Designing a minibinder for translation initiation factor 1A

The target is translation initiation factor 1A from Nitrosarchaeum koreense MY1.

Target sequence: MPEEGEMFGRVLKMLGGENVMVKCTDGVTRRGRIRGKLKRRVWIRDNDIVIIAPWDFNEAERGDIVWRFTLPQVEWLKDNNHIAKDF

Starting binder sequence: MEKNEEEEFDKETGIAPAIVAIRLLRRSGIKISDEIIDIVAEALEKATTKEEFKEAADKVISLGKKESKGDKKTEEAWDFIKDILLEAIEEQ

All structures here, and all verdicts on whether binding rises, falls or holds, come from computation rather than measurement.

What does P17→N + A21→V + R23→M do to the starting binder, our first baseline? It ranks worse. In helix 1, P17 rests against target V66 and W67, whereas the polar asparagine keeps only W67, perhaps a poorer match for this nonpolar patch. V21, like the alanine, only grazes target I51, and M23 trades a faint contact with target E3 for packing on P2.

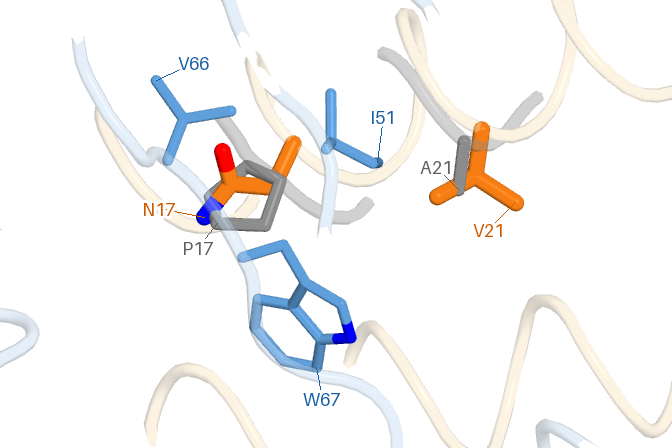
P17→N and A21→V near target I51, V66 and W67, with old side chains gray, new ones orange and target residues blue. Only one of the repeated predictions is pictured each time, with dashes for its possible hydrogen bonds; the text goes by what most predictions agree on, which may be fewer bonds.

How does E8→A + P17→D + E87→D fare? The predicted effect is strongly negative, and no reliable bound structure emerges. In the baseline, E8 brushes target R41, while E87 in helix 4 lies on target W67, salt-bridges to R68 and hydrogen-bonds to Q73. Aspartate might fall short of those partners, and at 17 it would bring charge to a nonpolar patch, but neither explanation is tested alone.

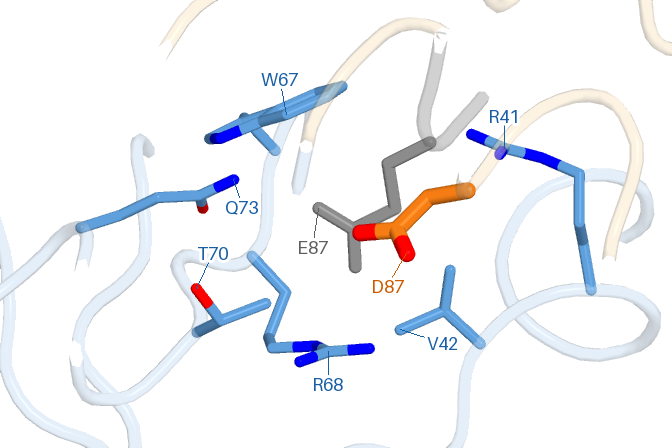
E87→D beside target W67, R68 and Q73.

What follows from V20→T + Q92→F? The pair is predicted to weaken binding. T20 keeps the valine's packing on target E6 and I51 and adds a hydrogen bond to E6. At the binder's tail, phenylalanine loses the glutamine's packing and backbone hydrogen bond with target R41. An extra hydrogen bond at one site does not guarantee a better design.

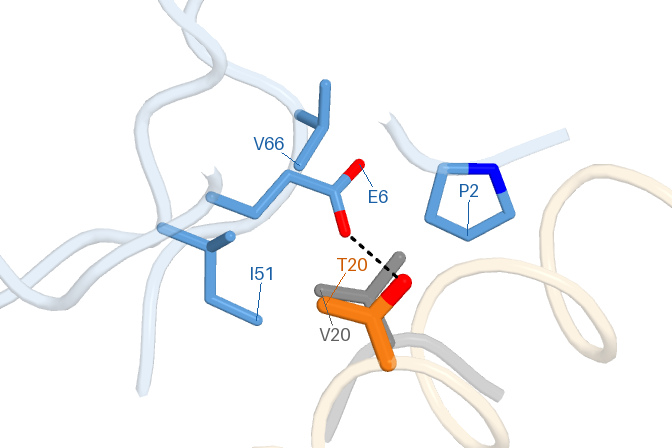
V20→T next to target E6 and I51.

Does A21→T + R23→A make a difference? It is predicted to be about neutral. T21 only skims target I51 and F69, and A23 gives up an already faint contact with target E3. Both positions appear peripheral in this baseline, which stays as it is.

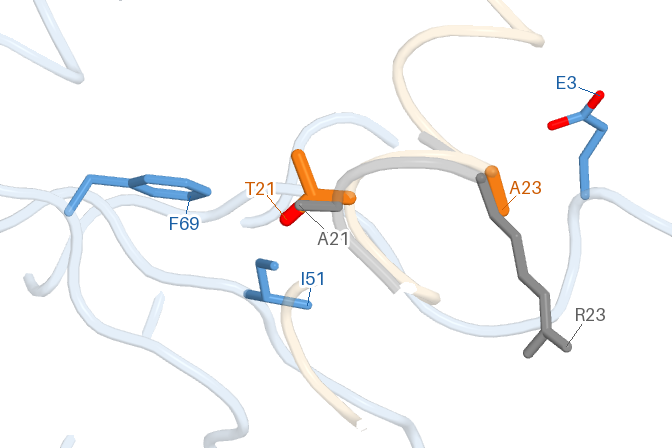
R23→A and A21→T with target E3, I51 and F69.

What happens with F80→L + E87→K? The design ranks far worse. In helix 4, F80 spreads across target F69, Q73, W76 and L77, but the smaller leucine reaches only Q73 and W76. K87 lies against target W67 and T70, loses the glutamate's polar bonds and brings positive charge near target R68. Either replacement could be costly.

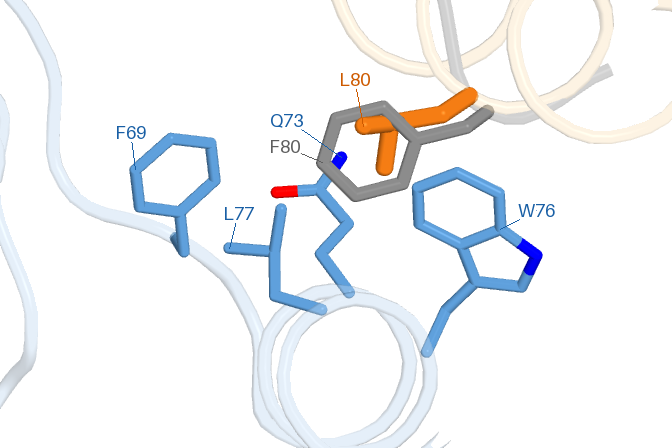
F80→L among target F69, Q73, W76 and L77.

What is the effect of V20→A + E87→V? It is predicted to strengthen binding. Alanine still contacts target E6 and I51, so a methyl group seems sufficient at 20. V87 gives up the bonds to target R68 and Q73 and packs against W67 and T70. A compact nonpolar group may suit the tryptophan better than a charged one, though the credit cannot be divided. Both replacements enter the baseline.

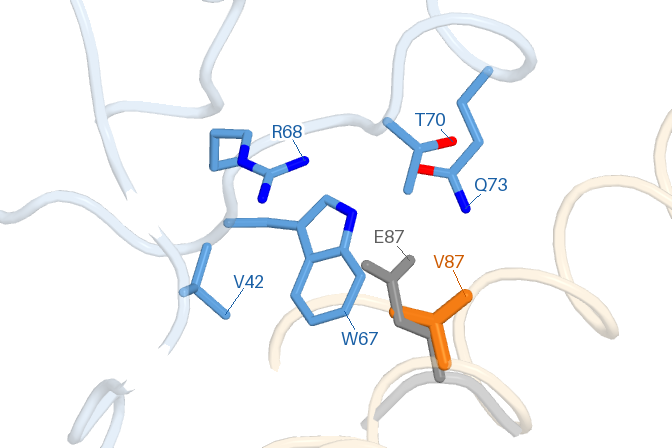
E87→V near target W67, R68, T70 and Q73.

How does A77→N + I84→V compare with this baseline? It is predicted to destabilize the complex considerably. Position 77 remains at the fringe of target W76, and V84 still meets target W67, with less nonpolar surface than isoleucine offers. In helix 1, A20 loses target I51 and L25 loses target W76, hinting that small changes in one helix can shift the other.

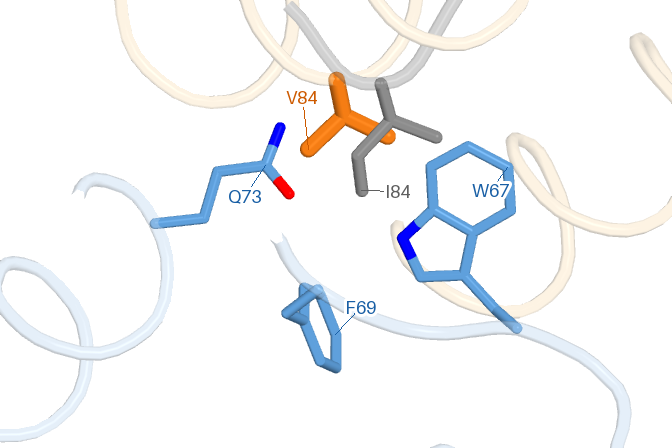
I84→V beside target W67, F69 and Q73.

Where does F80→I + A88→F + E91→A lead? The result is predicted to be highly deleterious. Isoleucine retains target F69, Q73 and W76 but misses L77. F88 adds target R41 to the alanine's contact with W67, and A91, in place of a glutamate grazing target V42, also meets R41. These additions may fail to offset the lost ring at 80, or the bulk at 88 may itself fit poorly.

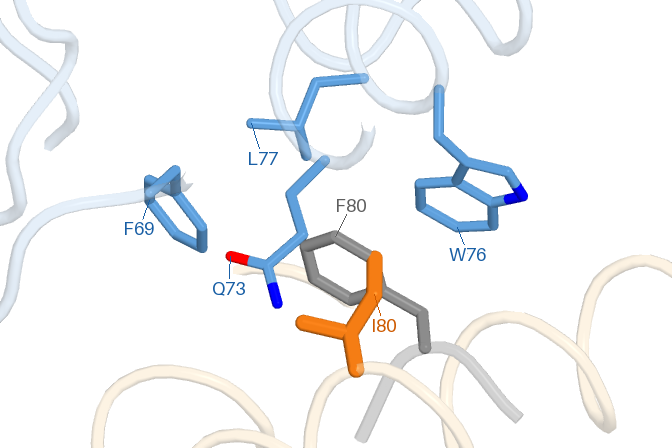
F80→I against target F69, Q73, W76 and L77.

What comes of R26→A + R27→K + F80→W? This trial ranks worse. Tryptophan keeps the phenylalanine's partners and adds a hydrogen bond to the backbone of target Q73. Lysine at 27 packs on target E4 but loses the arginine's hydrogen bond to the E6 backbone, while position 26 has no lasting target contact either way. The cost could lie with that lost bond or with the larger ring.

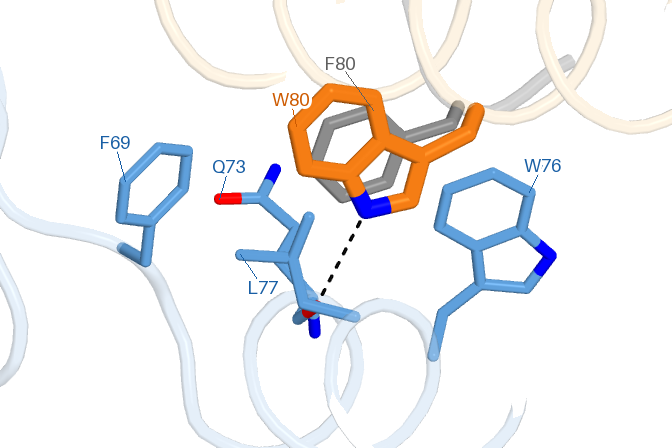
F80→W with target F69, Q73, W76 and L77.

How does the binder respond to S28→Q + A77→I + F80→V? The predicted effect is very negative, with no trustworthy placement on the target. The trial lengthens S28, which hydrogen-bonds to target H82, enlarges A77 at the edge of target W76, and removes the F80 ring. Valine is probably too small to span that ring's site, although the new contacts are unknown.

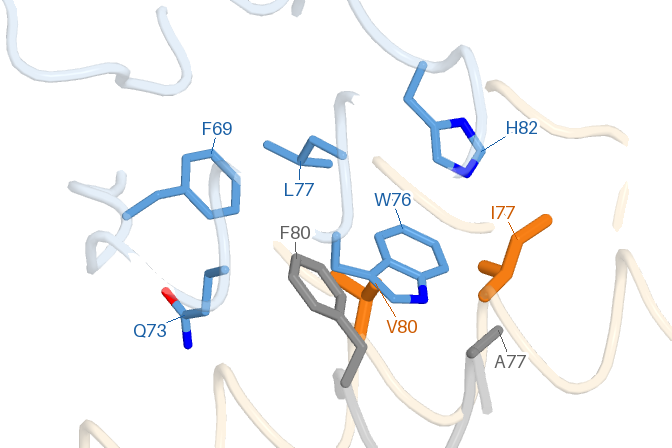
F80→V and A77→I near target F69, W76, L77 and H82.

What about D10→E + R26→K + A88→V? It is predicted to weaken binding greatly. The loop residue at 10 exchanges a glancing contact with target K37 for equally light ones with R40 and R41, and 26 still has no steady partner. Although larger than alanine, V88 loses target W67, and binder D83 loses its hydrogen bond to target Q73. A branched side chain at 88 may disturb how helix 4 sits.

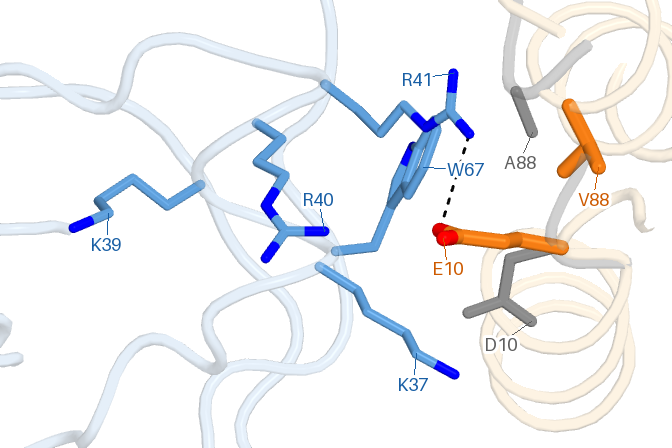
D10→E and A88→V with target K37, R40, R41 and W67.

Does L24→I + E42→K change the ranking? It leaves it essentially unchanged, and the baseline stands. I24 keeps the leucine's packing on target M7, F8 and I51 and adds E6, while binder L25 and I30 lose target W76 and H82, respectively. Position 42, in helix 2, makes no stable target contact with either charge.

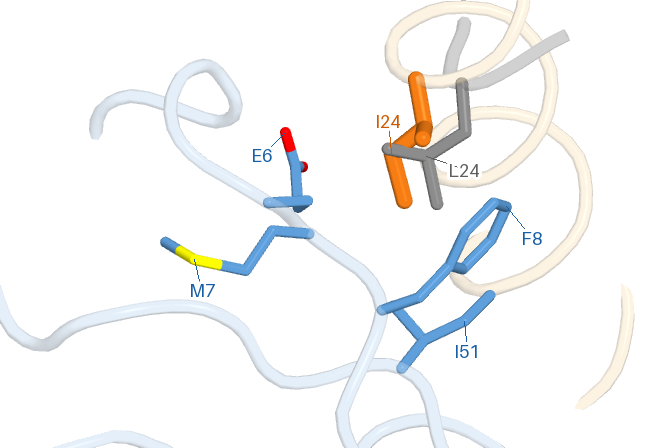
L24→I against target E6, M7, F8 and I51.

What does P17→L + F80→M bring? It ranks much worse, and the complex cannot be modelled with confidence. Leucine may be too bulky where proline meets target V66 and W67, and flexible methionine lacks the flat face that F80 presents around target W76. Keeping both positions nonpolar is not enough.

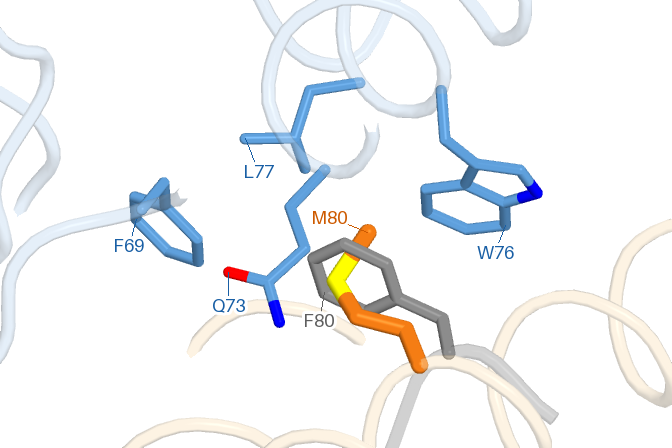
F80→M amid target F69, Q73, W76 and L77.

How does A16→G + E76→L + E91→P turn out? It is predicted to be deleterious. Position 16 stays in slight contact with target V66, binder L76 touches target W76 less than the glutamate does, and P91 brushes target R40 and R41 instead of V42. These modest shifts explain little, though glycine and proline can both unsettle helices.

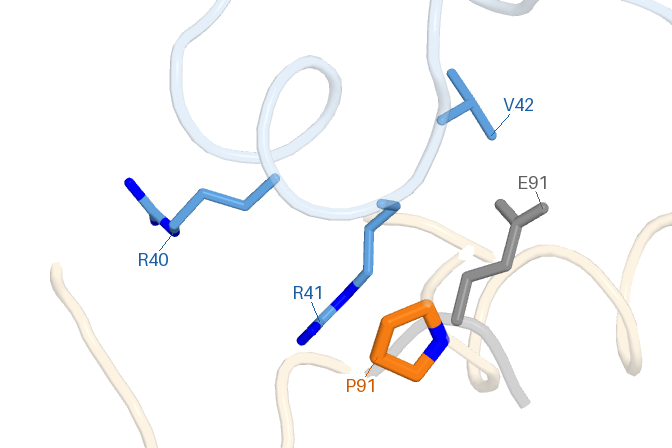
E91→P near target R40, R41 and V42.

What results from P17→G + L24→I + L25→F? The predicted effect is positive. Glycine leaves only light contacts with target I51, V66 and W67 where proline packs on the latter two. I24 again adds target E6, and F25 extends the leucine's contacts with target W76 and H82 to L77. Elsewhere, binder E12 gains a salt bridge to target K37 and T13 packs on target L38, while S28 loses its hydrogen bond to target H82. Since L24→I appears in a neutral trial, the benefit more likely comes from room made at 17 or the ring at 25. All three replacements join the baseline.

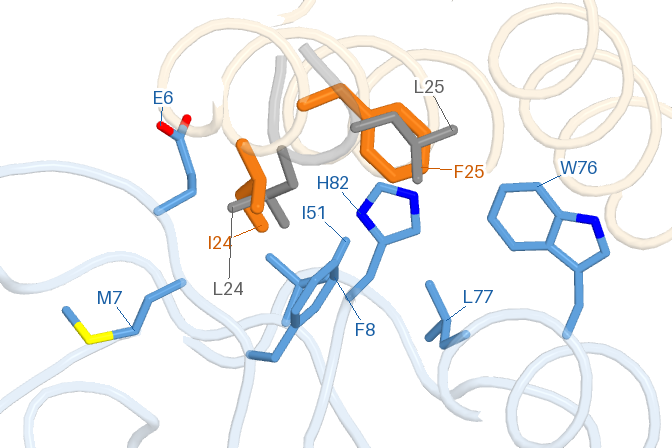
L24→I and L25→F with target M7, F8, I51, W76, L77 and H82.

And what does A20→L + S28→N + Q92→L do? It is predicted to destabilize the complex severely. L20 adds target V66 to the alanine's contacts with E6 and I51, position 28 still only skirts target H82, and 92 stays against target R41. Binder D10 and E12 lose their salt bridges to target R41 and K37, respectively, suggesting that extra bulk at 20 displaces the start of helix 1.

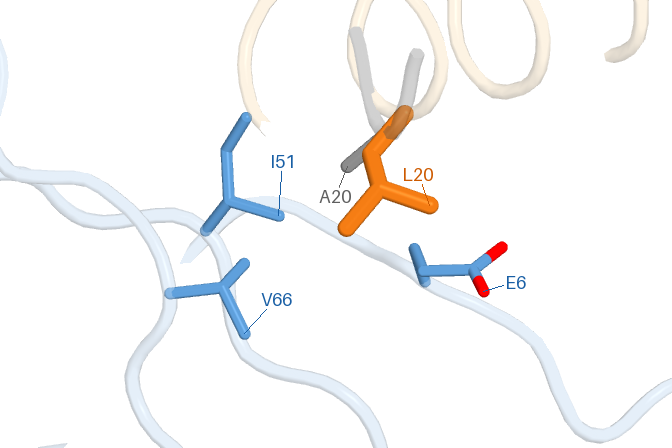
A20→L beside target E6, I51 and V66.

The best design carries P17→G + V20→A + L24→I + L25→F + E87→V. It ranks far better than the starting binder, and its interface is predicted with confidence.

Final binder sequence: MEKNEEEEFDKETGIAGAIAAIRIFRRSGIKISDEIIDIVAEALEKATTKEEFKEAADKVISLGKKESKGDKKTEEAWDFIKDILLVAIEEQ

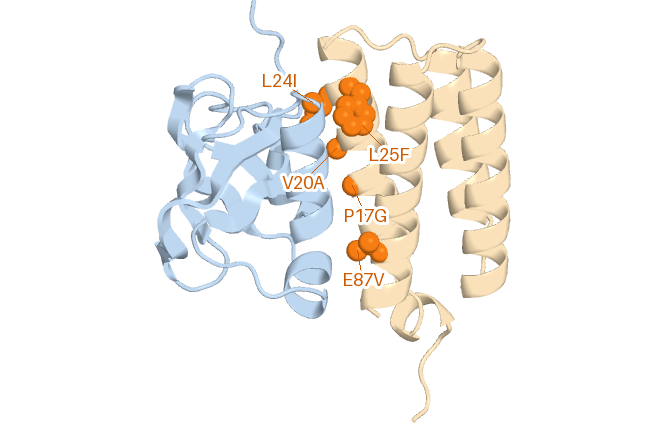
The whole final complex, with the target pale blue, the binder pale orange and side chains that differ from the start as orange spheres.

The predictions favor a binder that covers this target's nonpolar surface with helices 1 and 4, though the grouped replacements leave individual contributions uncertain. They favor phenylalanine at 80, against target F69, Q73, W76 and L77, with F25 covering W76, L77 and H82. Leucine or isoleucine at 24 suits target M7, F8 and I51. Binder I84, V87 and a small A88 gather around target W67, and very small residues are preferred at 17 and 20.

Polar residues line the edges of the final model. Binder D10 pairs with target R41, E12 with target R35 and K37, R23 and R27 with target E6, and E91 with target R68, while D83 hydrogen-bonds to target Q73.

The predictions argue against replacing F80, especially with a nonaromatic residue, against bulky or polar side chains at 17 and 20, and against enlarging A77 or A88. They also caution against chasing individual bonds, since designs that add a hydrogen bond can rank worse and one that surrenders a salt bridge ranks better.